The starting design was a 90-residue minibinder that laid its second and third helices against a DUF4258 domain-containing protein from Colwellia. All structures and binding effects described here came from computer prediction, not from experiment.

Target sequence: MYTNHALVRMQQRAISQSTIEALLEFGEIEFHRGCEVFSLRKSICKKLIKLKIISKSLFEKLNGTYVIMKGDLVITVGHRYRRFKRSRK

Starting binder sequence: MIEKLIEQAERIYDALEKGIKAVEETGEIVEIDLSDFDYDSSPVAAVKLNNIRKIVENIDPGNSKSYLRMLKLLRRNFRVLLKILKAEAQ

Predicted complex (target, then binder):
Amino acid sequence: MYTNHALVRMQQRAISQSTIEALLEFGEIEFHRGCEVFSLRKSICKKLIKLKIISKSLFEKLNGTYVIMKGDLVITVGHRYRRFKRSRK
Amino acid sequence: MIEKLIEQAERIYDALEKGIKAVEETGEIVEIDLSDFDYDSSPVAAVKLNNIRKIVENIDPGNSKSYLRMLKLLRRNFRVLLKILKAEAQ
Repeated sequence: MYTNHALVRMQQRAISQSTIEALLEFGEIEFHRGCEVFSLRKSICKKLIKLKIISKSLFEKLNGTYVIMKGDLVITVGHRYRRFKRSRK
Repeated sequence: MIEKLIEQAERIYDALEKGIKAVEETGEIVEIDLSDFDYDSSPVAAVKLNNIRKIVENIDPGNSKSYLRMLKLLRRNFRVLLKILKAEAQ
């Protein structure tokens, strides 16, 4: 089940339902303020590809993506940006 | 051995399914025994083992809604743990 906010963010950020389901299935969980945050580190994705559990194309969608859940409700989704230098390239 | 871990994880998964049904049907808290589970048993499954540890650390048996949610999270993580372990064993 998705909030209206999550649906808008999925459209704005081009994040598919299948990407979200993969994050919920394979993602690392962090408990934060009564919610669950799901994401996957690049190193973990590479291991899952090696084991043939996920495809390279799915990895490209999962890398840097996060989902915030409260129970069965998807609260929001997005792409993770942190201390990054922006290049003109 | 990975086969022993798989067998243990399968028993726990079955207990989780039964415990979830019991909570849904009666609201009674059914305790799931994870006391002898080795969270450091597989480097390839470390993400799921760490998730399971965090869920167990966050379980509150005094709140049946929160408890049911945590059991469902455990079930999902054990299912994926089994998937990873079985793939590694092949």

On the binder's second helix, Asn51 hydrogen-bonded to the backbone of target Gly27 and Ile29, while Lys54, Ile55 and Asn58 gathered around target Phe31. On the third, Arg69 and Lys83 formed salt bridges with target Glu36 and Glu25, and Ile84 rested on target Leu48 and Ile53. Each trial made substitutions in the baseline, the best binder up to that point, and was compared with it.

The first trial changed asparagine 51 to tyrosine, lysine 54 to tyrosine and isoleucine 55 to leucine. As long as these were included, the binder was predicted to fall far below the baseline. The original residues had lined the target stretch from Gly27 to Phe31, and the variant could not be placed reliably. Two bulky rings may have crowded that strand, though no single substitution could be blamed.

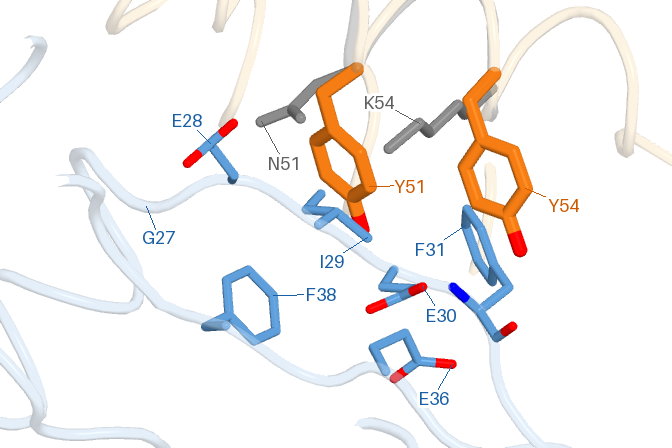
Asparagine 51 to tyrosine and lysine 54 to tyrosine, laid onto the earlier pose near target Gly27 to Phe31, with old side chains gray, new ones orange and target residues blue. Dashes in these pictures mark polar contacts in a single prediction; the description keeps to bonds found in a majority of the models.

Introduced together, asparagine 58 to leucine, arginine 69 to glutamate and glutamate 88 to histidine lowered the predicted affinity. Leu58 still touched target Phe31, and position 88 still only grazed target Leu51. Glu69, however, lost the salt bridge to target Glu36. Placing an acid near another acid plausibly contributed, but that substitution was not tested alone.

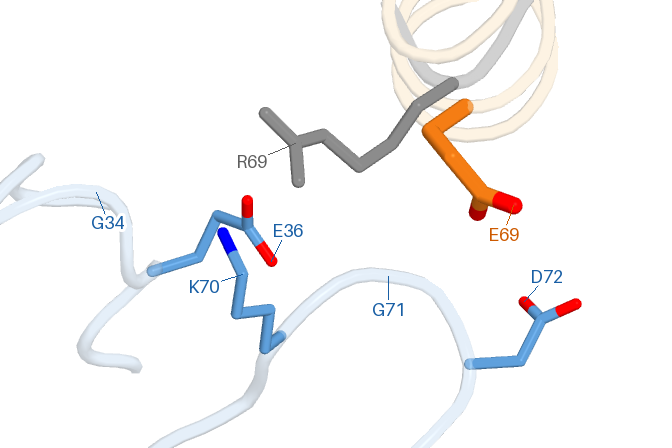
Arginine 69 to glutamate, with target Glu36, Gly71 and Asp72.

The asparagine 51 to phenylalanine variant, set against the baseline, was computed to be a far weaker binder. The small amide had hydrogen-bonded to the backbone of target Gly27 and Ile29, which a phenyl ring cannot do, and no dependable pose emerged. This single change suggested that the exposed backbone needed a compact polar partner.

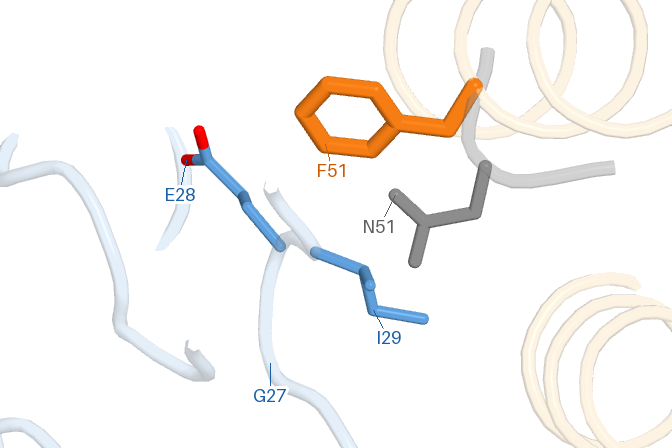
Asparagine 51 to phenylalanine, with target Gly27, Glu28 and Ile29.

With serine 41 changed to methionine, modelled binding outperformed the baseline. Neither side chain at this loop position touched the target consistently, so the effect was probably indirect. Nearby, binder Val44 gained packing against target Lys47 and Leu48, and Arg76 replaced Lys83 as the binder's salt-bridge partner for target Glu25. The variant became the baseline.

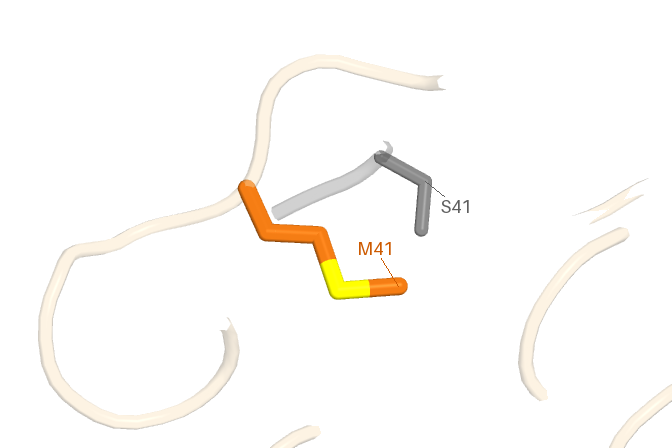
Serine 41 to methionine, with the old binder laid onto the new pose and no target residue near enough to draw.

As long as isoleucine 55 to glutamine and glutamate 88 to alanine were present, the binder was expected to lag far behind the baseline. Ile55 had leaned on target Ile29 and Phe31, and Glu88, on the third helix, now lay against target Leu51. The variant had no trustworthy pose, leaving it unclear whether the polar glutamine, the short alanine or both were responsible.

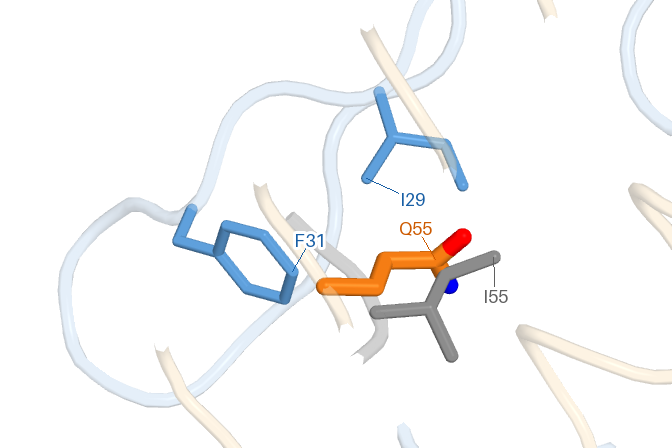
Isoleucine 55 to glutamine, with target Ile29 and Phe31.

Introduced alone, isoleucine 55 to methionine conserved the predicted affinity. Met55 kept the contact with target Ile29 but let go of Phe31. Elsewhere, gains such as a salt bridge from binder Arg76 to target Glu21 may have offset the loss of some packing and backbone hydrogen bonds. The baseline kept Ile55.

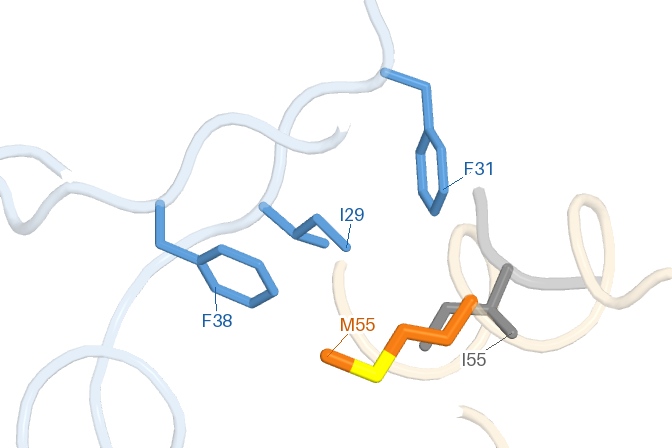
Isoleucine 55 to methionine, with target Ile29, Phe31 and Phe38.

The glutamate 88 to arginine variant was a much weaker binder than the baseline in the prediction. Arg88 only brushed target Leu51, where the glutamate had packed, and binder Arg76 lost its links to target Leu24 and Glu25. The reversed charge may have suited this lysine-rich part of the target poorly, although no salt bridge had been seen for Glu88.

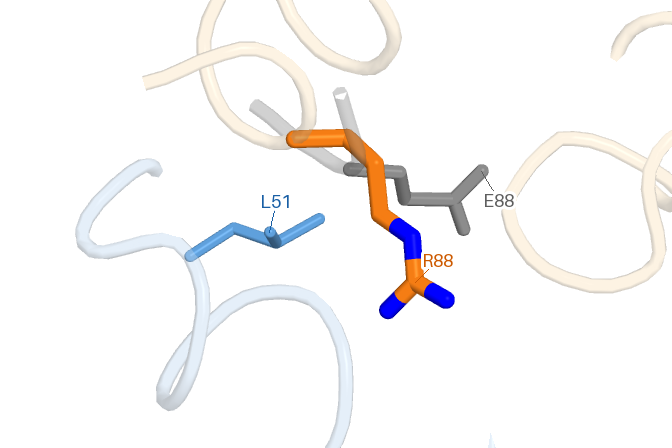
Glutamate 88 to arginine, with target Leu51.

The methionine 70 to valine variant's computed binding fell far short of the baseline. The long methionine had reached from the third helix to target Phe31, whereas valine made no lasting contact. Binder Val44 also left target Leu48, and Arg76 lost its salt bridge to target Glu25. Valine was probably too short, and its branched shape is less comfortable in a helix.

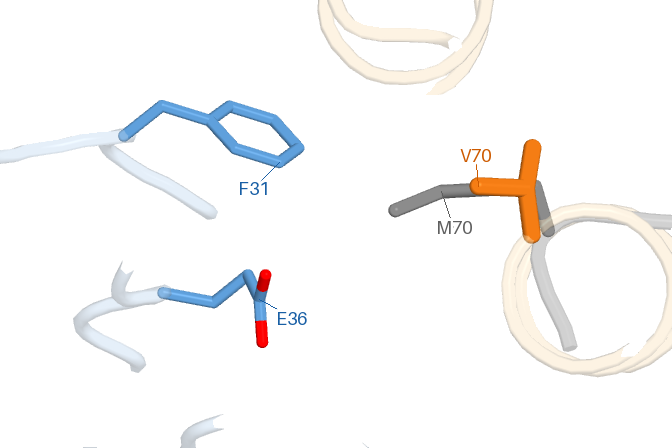
Methionine 70 to valine, with target Phe31 and Glu36.

As long as it carried asparagine 51 to glutamine and isoleucine 84 to valine, the binder was predicted to underperform the baseline by a wide margin. No reliable pose was found. Glutamine keeps the amide but may have overshot the target backbone, while valine offered less surface for target Leu48 and Ile53. The two effects could not be separated.

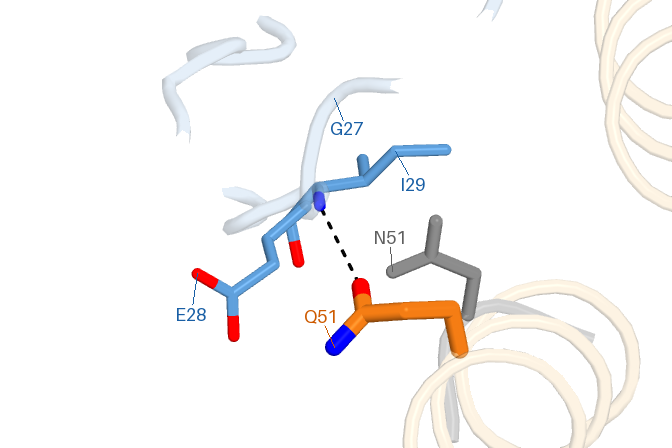
Asparagine 51 to glutamine, with target Gly27, Glu28 and Ile29.

Introduced into the second helix, proline 43 to glutamate and lysine 48 to tyrosine improved the modelled affinity. Pro43 had simply touched target Lys47; Glu43 added a salt bridge to it and packed against target Ile44. Lys48 had hydrogen-bonded to the backbone of target Glu25 and Gly27, whereas Tyr48 bonded to that of Phe26 and still packed on that residue. Charge pairing and aromatic contact could both have helped, and the pair entered the baseline together.

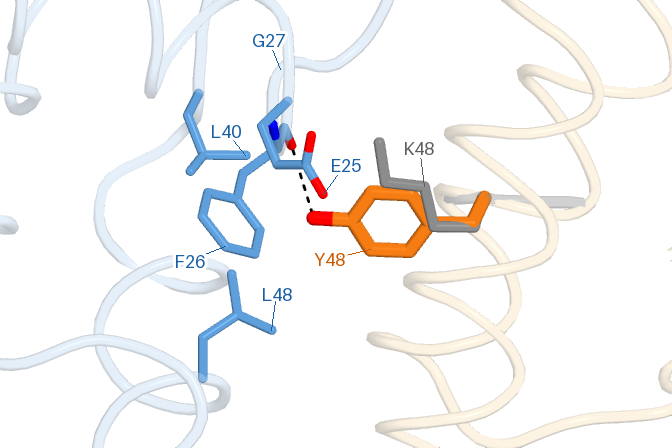
Lysine 48 to tyrosine, with target Glu25, Phe26 and Gly27.

The variant combining glycine 19 to alanine, isoleucine 55 to threonine and asparagine 58 to histidine was computed to be a stronger binder than the baseline. Ala19 lay away from the interface and may have steadied the first helix. Thr55 scarcely reached target Ile29 and Phe31, but His58 kept the contact with Phe31, which binder Ile59 joined as Met70 withdrew. Binder Lys83 also met target Ile53. Credit could not be divided, and all three were carried forward.

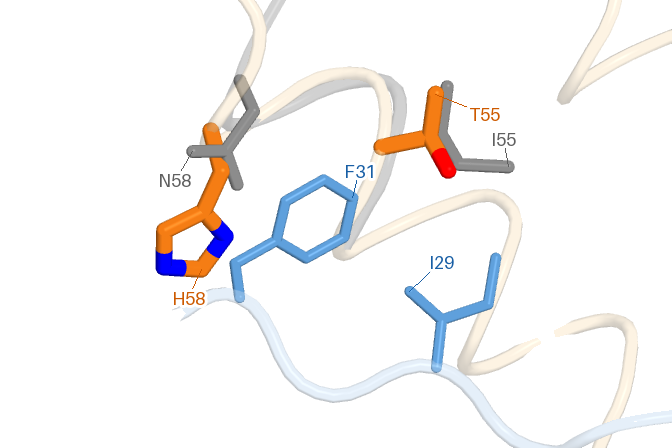
Isoleucine 55 to threonine and asparagine 58 to histidine, with target Ile29 and Phe31.

The asparagine 50 to arginine variant's predicted binding paralleled the baseline. Neither residue engaged the target steadily from this spot on the second helix, and binder Met70 merely took over from Ile59 at target Phe31. The substitution was not kept.

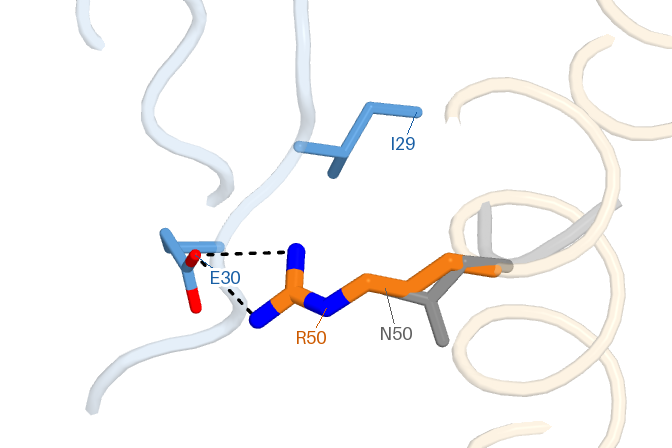
Asparagine 50 to arginine, with target Ile29 and Glu30.

As long as asparagine 50 to arginine, arginine 69 to asparagine and alanine 87 to lysine came together, the binder was expected to track the baseline closely. This time Arg50 formed a salt bridge with target Glu30, while Asn69 gave up the arginine's bridges to target Glu36 and Asp72. Lys87, on the third helix, touched target Ile53 where alanine had touched Leu51. Gains and losses may have cancelled, and the baseline stood.

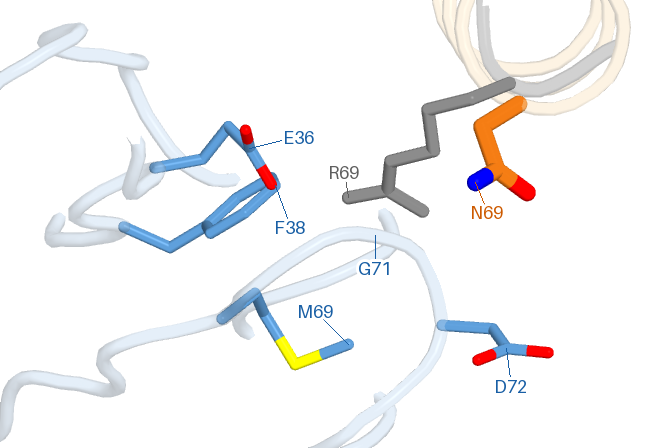
Arginine 69 to asparagine, with target Glu36, Gly71 and Asp72.

Introduced as a pair, lysine 54 to aspartate and lysine 83 to tyrosine severely compromised the computed affinity. Asp54 still touched target Phe31 but lost the hydrogen bond to the backbone of Ile29, and it brought negative charge to an already acidic strand. Tyr83 lay against target Phe26 instead of Ile53, and binder Tyr48 lost its packing on Phe26. Either change could have unsettled the fit.

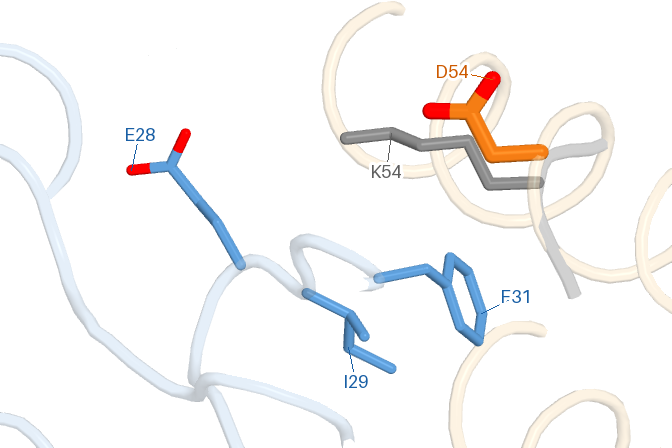
Lysine 54 to aspartate, with target Glu28, Ile29 and Phe31.

The leucine 81 to isoleucine variant, set against the baseline, was predicted to be an equivalent binder. This third-helix position had no stable target contact with either of these similar side chains. Binder Lys72 and Lys83 gained salt bridges to target Asp72 and Glu25, while Glu43 and Glu88 lost packing. Leu81 stayed in the baseline.

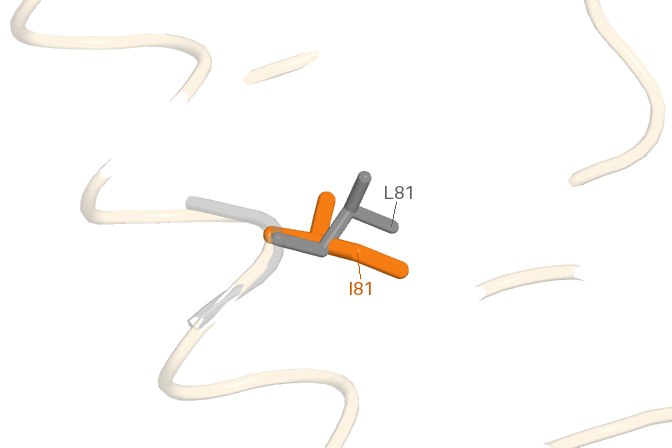
Leucine 81 to isoleucine, with no target residue near enough to draw.

With arginine 69 to asparagine and alanine 87 to lysine, modelled binding ran level with the baseline. Asn69 again lost the salt bridges to target Glu36 and Asp72, and Lys87 spanned target Leu51 and Ile53. Thus Arg50 had not been needed to make up for those bridges. Either they mattered little or Lys87 compensated, and neither substitution was adopted.

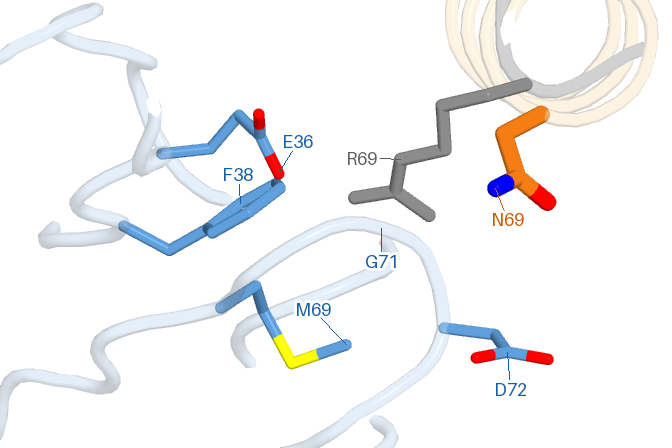
Arginine 69 to asparagine, with target Glu36, Phe38, Gly71 and Asp72.

The best design overall carried glycine 19 to alanine, serine 41 to methionine, proline 43 to glutamate, lysine 48 to tyrosine, isoleucine 55 to threonine and asparagine 58 to histidine. It was predicted to bind far better than the start, with a confidently modelled interface.

Final binder sequence: MIEKLIEQAERIYDALEKAIKAVEETGEIVEIDLSDFDYDMSEVAAVYLNNIRKTVEHIDPGNSKSYLRMLKLLRRNFRVLLKILKAEAQ

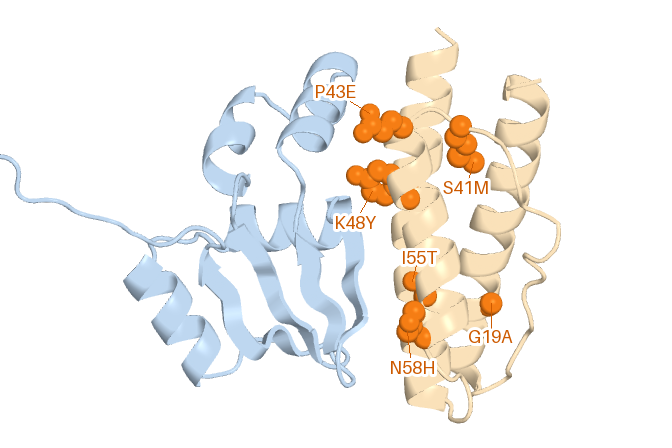
The final complex, with the target pale blue, the binder pale orange and side chains that differ from the start as orange spheres.

Taken together, the predictions favored a compact amide at binder position 51, facing the backbone of target Gly27 and Ile29, with Lys54 also bonding to Ile29. Around target Phe31 they favored His58, Ile59 and a long Met70, although that methionine's contact came and went. Position 55 accepted methionine or, alongside other changes, threonine. Glu43 opposite target Lys47 and Tyr48 against target Phe26 were favored as a pair, and Met41 helped without direct contact. In the best design, binder Val44, Val80 and Ile84 supplied hydrophobic packing, Glu88 lay on target Leu51, and Arg69 and Arg79 paired with target acids, though Arg69 could give way to asparagine when Lys87 was present.

The clearest things to avoid, according to the predictions, were phenylalanine at binder position 51, valine at 70 and arginine at 88, each very costly on its own. Other replacements of Asn51, and acids at 54 or 69, were also disfavored, but only in combinations that left their individual roles uncertain.